A protein surface that mixes aromatic and aliphatic side chains with arginine and lysine poses a twofold problem: a binder has to shield the nonpolar groups from water without stranding a charge among them. This largely helical site on intraflagellar transport protein 172 homolog, from Euteleosteomorpha, was such a surface. All structures and binding outcomes described here came from computation, and none was measured.

Target sequence: MAALDMYAERGQWEKCLETASKQNFKILQKYVALYATHLIKEEDAPKALQLYVQHGAPPNPQNFNIYKRLFLDLINLPETDGPESYRMWADLRNFLLQLVNHRRVHFTADKNTMSLL

The starting design was a two-helix minibinder of 73 residues: SPSEEEKILELMKDILRLVKELKRDYREELREAESSSSSSSSPSEEEEELLEVIEDLMEILKELAKKVRRHLQ

In silico complex, binder last:
Amino acid sequence: MAALDMYAERGQWEKCLETASKQNFKILQKYVALYATHLIKEEDAPKALQLYVQHGAPPNPQNFNIYKRLFLDLINLPETDGPESYRMWADLRNFLLQLVNHRRVHFTADKNTMSLL
Amino acid sequence: SPSEEEKILELMKDILRLVKELKRDYREELREAESSSSSSSSPSEEEEELLEVIEDLMEILKELAKKVRRHLQ
Repeated sequence: MAALDMYAERGQWEKCLETASKQNFKILQKYVALYATHLIKEEDAPKALQLYVQHGAPPNPQNFNIYKRLFLDLINLPETDGPESYRMWADLRNFLLQLVNHRRVHFTADKNTMSLL
Repeated sequence: SPSEEEKILELMKDILRLVKELKRDYREELREAESSSSSSSSPSEEEEELLEVIEDLMEILKELAKKVRRHLQ
């Protein structure tokens, strides 16, 4: 706890997430959510999307407020119909796919154990 | 090979399909929670708010896809 919170308070998010990943997945999800919340406050919704695609978007309802804020920020982005926005839209597509697949992944994961990526 | 605008349009269509599926899934979760009858409060208020924002996102994405398609025509 102390080291992870220290990294987050100092803005050393890469060290924070790297250290959290060594502990366990639930701890990593907590600090991914903290970093995503920070990015949304800094008006960097595209990077928050990238973060969730990289580490996984938890389907749990406690994350719904973060996802609501993320979608609101995306709605308000200007001039997103050009090719420079392709990566952001690809990340949104992958984020949505993770959320849509959550039911099937949970059921098959119990049976197949290693079929998840 | 498809142009950059064609790639973006195809991506937008895929996003819209996924948004519709997600909206359907969350509505089904709300309906199942209601019918389970232990219907003390649930996290349904946050999910309902998320559904409203998902609907707004879907409308914006439809307008973007229409704009991109006009560039192809």

In the starting model, the binder's first helix ran along target Y86, W89, R93, L96 and V100, while its second lay against target F64, K68, F71 and I75. Each mutant was built from and compared with the template, meaning the best design up to that point. Changes always refer to binder residues.

The first mutant combined L11Q and E47Y and was computed to be about neutral. L11, in the first helix, had touched target Y86, W89, A90 and R93. Glutamine kept Y86 and A90 and formed a hydrogen bond to the former, while the new tyrosine in the second helix added target P61 to an existing contact with F64. These gains may have offset the lost contacts.

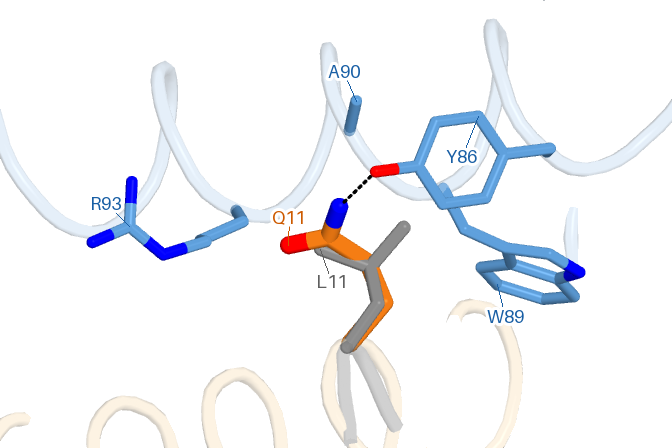
L11Q beside target Y86, W89, A90 and R93, with the old side chain in gray, the new one in orange and target residues in blue. Dashes in these pictures mark polar contacts in a single prediction; the text follows the consensus of the predictions, so the two can differ.

S36A was expected to leave affinity essentially unchanged. Neither serine nor alanine at this first-helix position made lasting contact with the target, so the hydroxyl had no partner there to lose. Binder P43 parted from target P61 at no apparent cost.

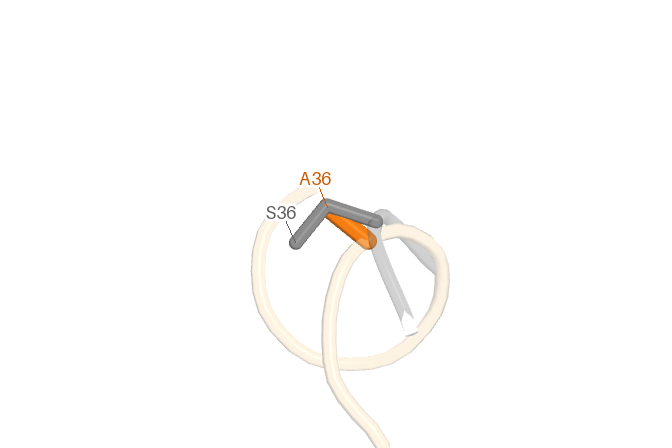
S36A, with no target residue close enough to be drawn.

Together, I8R and E63N were expected to enhance affinity, and this mutant became the template. I8, early in the first helix, had rested against target P83 and Y86, and arginine retained only Y86. Position 63 in the second helix stayed clear of the target in both forms. The contacts did not explain the gain, and neither change could be credited alone.

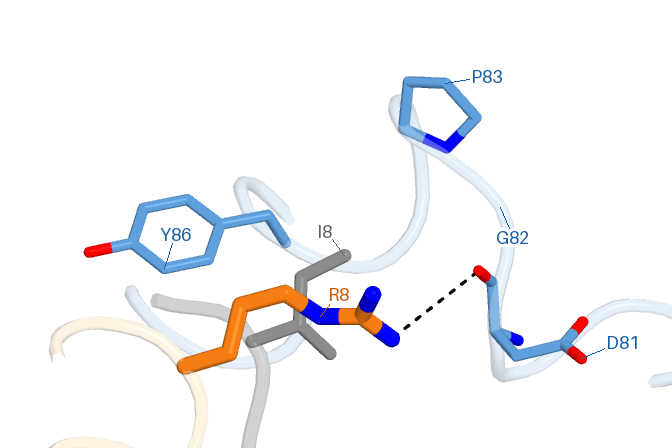
I8R near target D81, G82, P83 and Y86.

The pairing of I15W with E49L was computed to be strongly unfavorable. I15 had sat against target W89 and R93, and E49 in the second helix had formed a salt bridge with target K68. The mutant could not be placed reliably on the target. An indole may have been too bulky for the isoleucine's space, although the ion pair was removed at the same time.

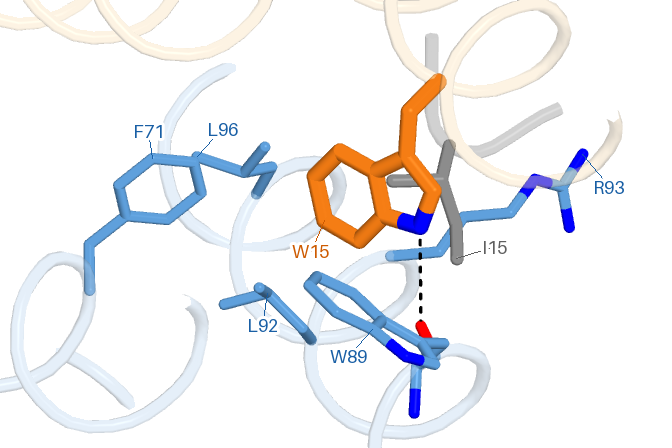
I15W with target F71, W89, L92, R93 and L96.

When E49L was combined with L61K, little change in affinity was expected. The binder shifted, L49 touched target Q62 in place of the K68 salt bridge, and position 61 in the second helix gave up target W89. Binder R8 reached W89 and hydrogen-bonded to the backbone of target G82, perhaps in compensation. Tolerance of E49L here pointed to tryptophan as the likelier problem in the previous mutant.

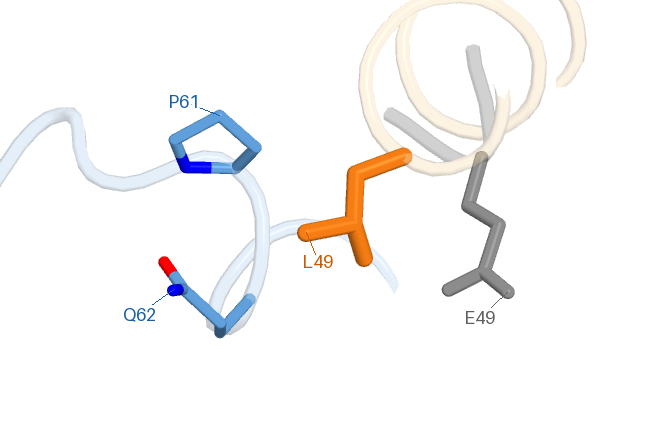
E49L near target P61 and Q62, with the old binder overlaid on the new pose.

L11A on its own was expected to reduce affinity sharply. Of the leucine's partners, target Y86, W89, A90 and R93, alanine kept only W89. The binder moved, and its E49 lost the salt bridge with target K68. A methyl group was probably too short to fill a space that leucine, and in part glutamine, had occupied.

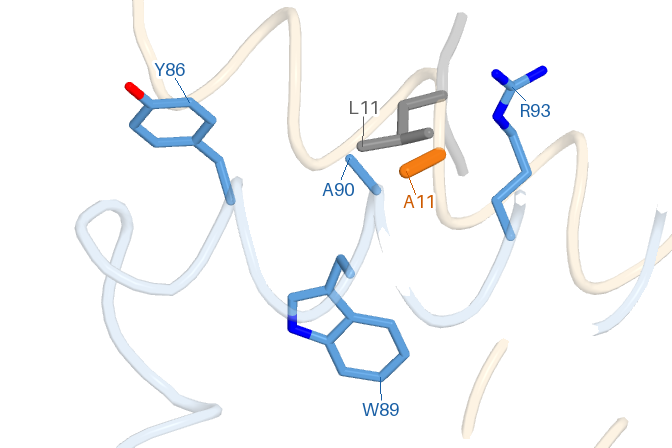
L11A among target Y86, W89, A90 and R93.

D14M was computed to be highly unfavorable. The aspartate, in the first helix, had formed a salt bridge with target R93, whereas the uncharged methionine only grazed target W89. In the shifted complex, binder E29 also lost its salt bridge with target R103. Losing this charge pairing plausibly loosened the first helix.

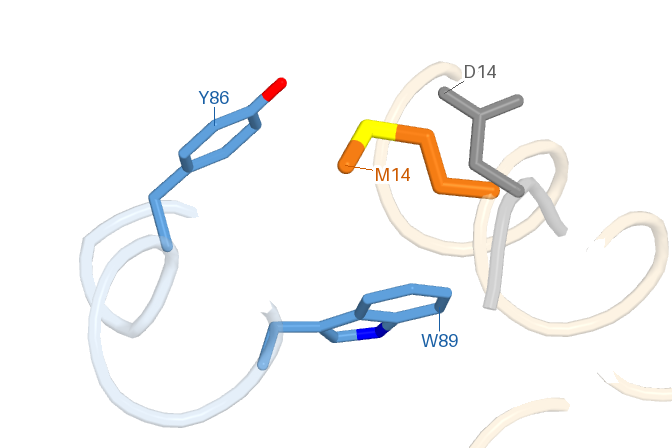
D14M near target Y86 and W89, with the old binder superimposed on the new pose.

The same D14M change, made together with L61K, was computed to be roughly neutral. K61 again had no lasting target contact, but this time M14 lay against target R93. With the binder repositioned, its I15 reached target F71 and L96, and its Y26 hydrogen-bonded to the backbone of target P59. The salt bridge at position 14 thus seemed replaceable when another arrangement supplied new contacts. The template was unchanged.

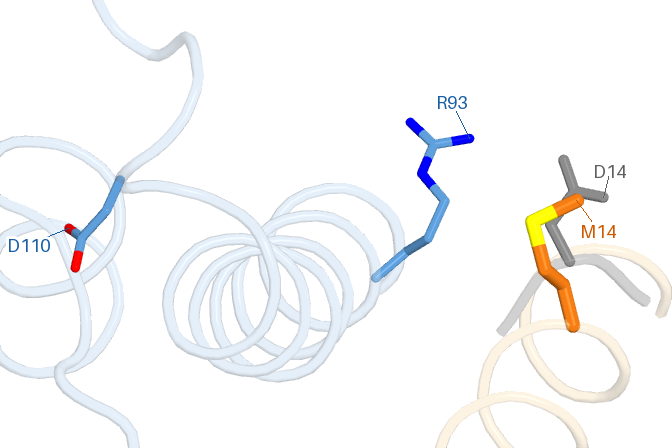
D14M with target R93 and D110.

A large loss of affinity was expected from L22A with E49N. L22 in the first helix had covered target L99 and V100, and E49 had paired with target K68. No dependable bound arrangement emerged. Since an earlier mutant had managed without E49, the loss of leucine's nonpolar bulk was the likelier cause, though it was not tested alone.

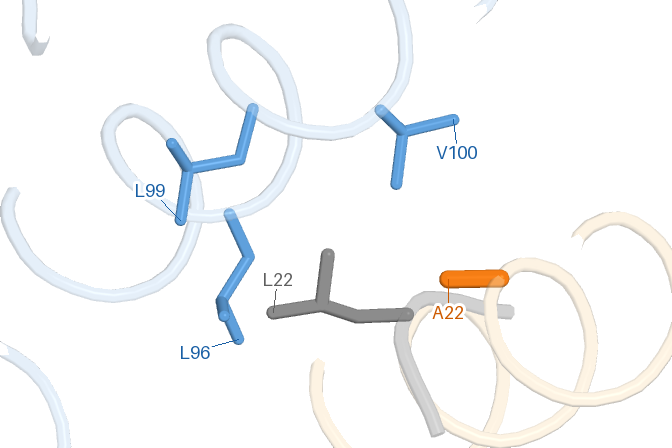
L22A beside target L96, L99 and V100.

I15S was computed to be very unfavorable. Where isoleucine had nestled against target W89 and R93, serine made only glancing contact with those residues and with L92 and L96. The binder slid, breaking the salt bridge between its D25 and target R103. A small hydroxyl side chain was probably a poor substitute for hydrocarbon in this mostly nonpolar hollow.

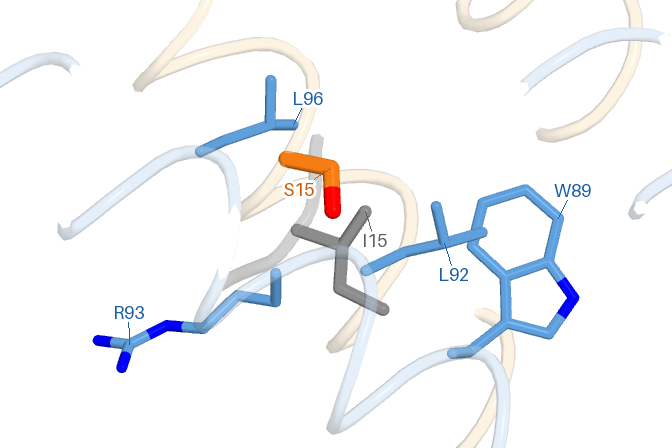
I15S with target W89, L92, R93 and L96.

The charge reversal D14K was expected to reduce affinity greatly. It replaced the salt bridge to target R93 with a positive charge close to that arginine, and binder D25 also lost hold of target R103. Repulsion was the natural explanation, and unlike methionine alongside L61K, lysine came with no compensating contacts.

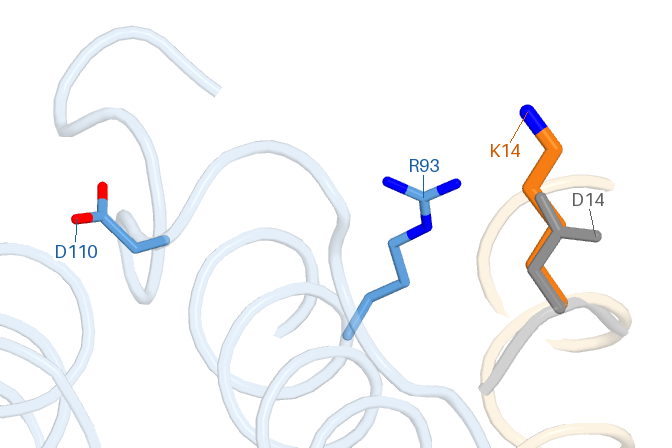
D14K near target R93 and D110.

For L18D, the computed effect was strongly unfavorable. L18, midway along the first helix, had touched target R93, L96 and L97. Aspartate formed a salt bridge with R93, but abandoned both leucines, and the binder adopted a different pose. An ion pair apparently could not repay the loss of nonpolar contact at this position.

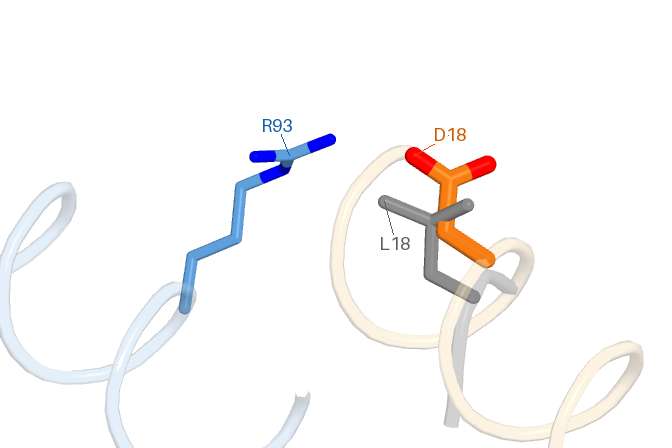
L18D and target R93, with the old binder overlaid on the new pose.

No appreciable change in affinity was expected from L64M. Both side chains at this second-helix position rested on target W89, consistent with their similar size and nonpolar character. Binder D25 lost its salt bridge with target R103 without an evident penalty.

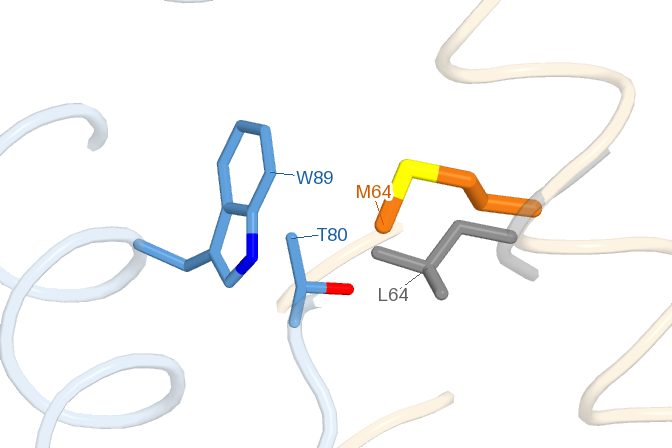
L64M beside target T80 and W89.

V19L was computed to be unfavorable. Leucine kept the valine's contact with target L96, but the binder shifted. Its first helix gained contacts with target Y86, W89 and L96, while in its second helix E47, E49 and L50 lost target F64, K68 and Y67, respectively. The extra carbon may have altered how the helices sat, although the contacts alone did not settle the cause.

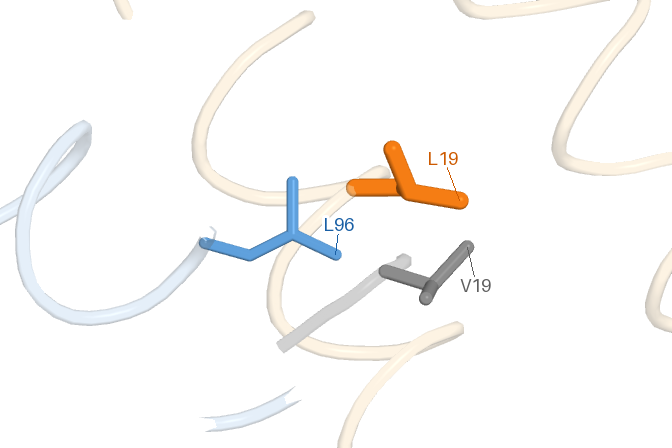
V19L next to target L96.

The mutant carrying V53I and L57E was expected to reduce affinity severely. In the second helix, V53 had touched target K68, F71 and L72, and L57 had touched F71 and I75. The mutant's position on the target was left uncertain. A carboxylate facing that nonpolar patch seemed more disruptive than an added methyl group, but the changes were not separated.

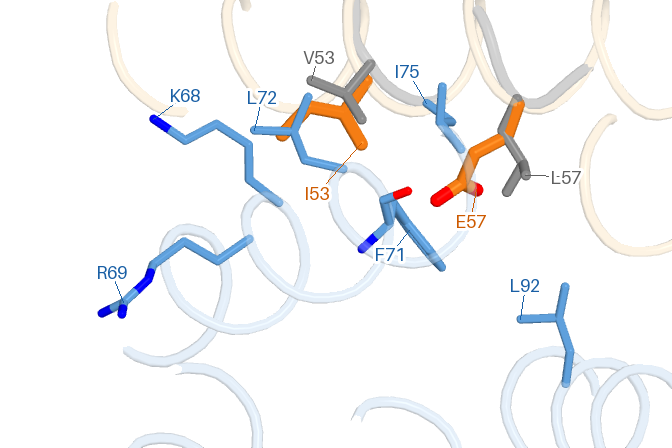
V53I and L57E, overlaid on the earlier design's pose, with target K68, R69, F71, L72, I75 and L92.

L11Y was computed to be markedly unfavorable. The leucine had fitted among target Y86, W89, A90 and R93, and with tyrosine no trustworthy complex was obtained. The rigid ring was probably too large. Taken with the alanine and glutamine mutants, this suggested a space suited to a medium-sized side chain.

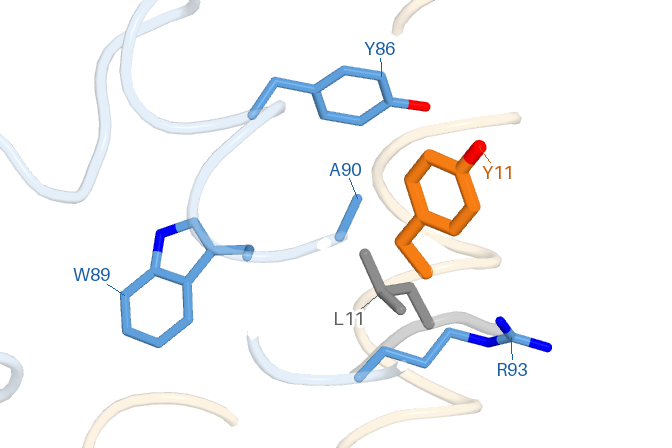
L11Y with target Y86, W89, A90 and R93.

M12K was expected to enhance affinity, and it was carried forward into a new template. The methionine, in the first helix, had touched target W89, whereas lysine made no lasting target contact. The binder resettled, bringing its L18 onto target V100 and its V53 and I54 onto target F64, while the salt bridge from E49 to target K68 was lost. The benefit presumably came indirectly, from this new seating, perhaps because lysine prefers solvent to an aromatic interface.

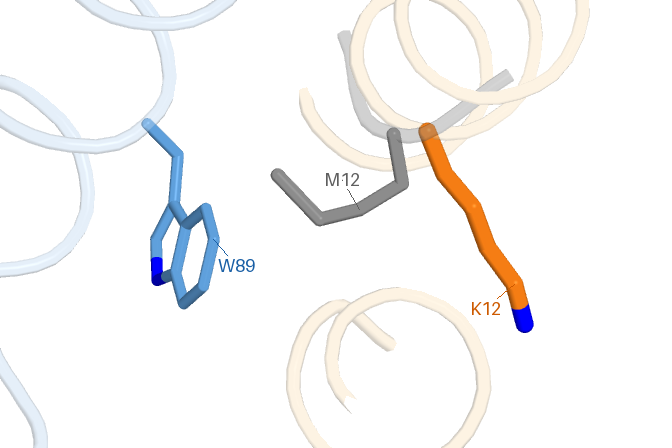
M12K near target W89.

D25S with E46M was computed to be neither favorable nor unfavorable. D25, in the first helix, had lain against target R103. Serine kept that contact and added hydrogen bonds through its side chain and backbone, and binder Y26 also reached R103. Position 46 was away from the target before and after. The added polar contacts may have been worth little in competition with water.

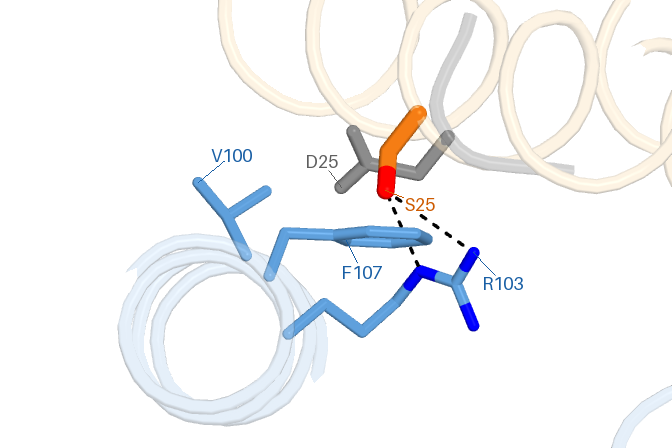
D25S with target V100, R103 and F107.

Combining I15T and D56V was expected to reduce affinity substantially. Threonine only brushed target W89 and lost R93, while valine in the second helix stayed against target K68 without the aspartate's salt bridge. The binder shifted, and its L18 left target L96 and V100. The result resembled that of I15S, suggesting again that a small polar residue suited position 15 poorly, but the lost ion pair could also have contributed.

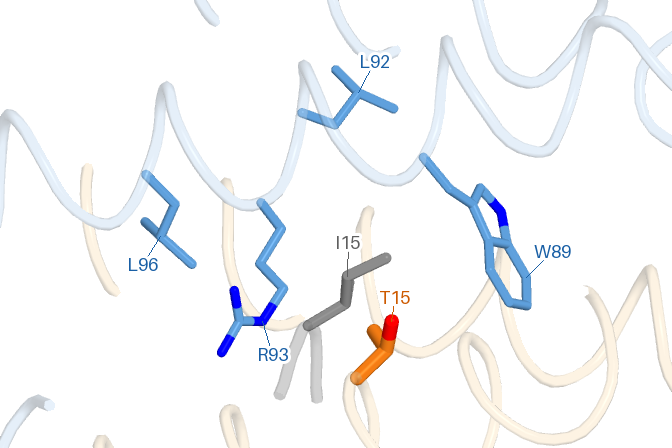
I15T among target W89, L92, R93 and L96.

The best design overall carried I8R, M12K and E63N. It was computed to be far more favorable than the start, with a confidently modelled interface.

Final sequence: SPSEEEKRLELKKDILRLVKELKRDYREELREAESSSSSSSSPSEEEEELLEVIEDLMEILKNLAKKVRRHLQ

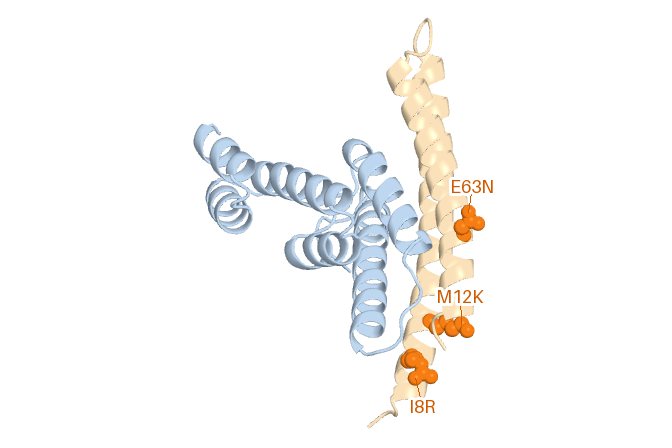
The whole final complex, with the target in pale blue, the binder in pale orange and side chains that differ from the start as orange spheres.

The predictions favored a first helix with well-fitted aliphatic side chains along the target stretch from Y86 to V100: leucine at binder position 11, isoleucine at 15, leucine at 18 and, on less direct evidence, leucine at 22. Valine was preferred to leucine at 19. Beside this stripe they favored aspartate at 14, paired with target R93, although methionine was tolerated in the company of L61K. Lysine was preferred to methionine at 12, and arginine at 8 was favorable together with asparagine at 63.

The second helix sat differently in the final model than at the start. Binder L50, V53, I54 and L57 gathered around target F64, and binder L57, I60, L61 and L64 covered target F71, which suggested keeping this face nonpolar. Binder K67, V68, H71 and L72 met target W89, while binder D56 and E29 formed salt bridges with target K68 and R103, respectively. Most of these roles were inferred from the model and not tested individually.

The predictions argued against alanine or tyrosine at binder position 11, serine at 15, a positive charge at 14 and a carboxylate at 18. Tryptophan or threonine at 15, alanine at 22 and glutamate at 57 were also suspect, though each was tried only alongside another change. Overall they favored closely fitting nonpolar side chains at the center of the interface, with acidic residues alongside to meet the target's arginines and lysine.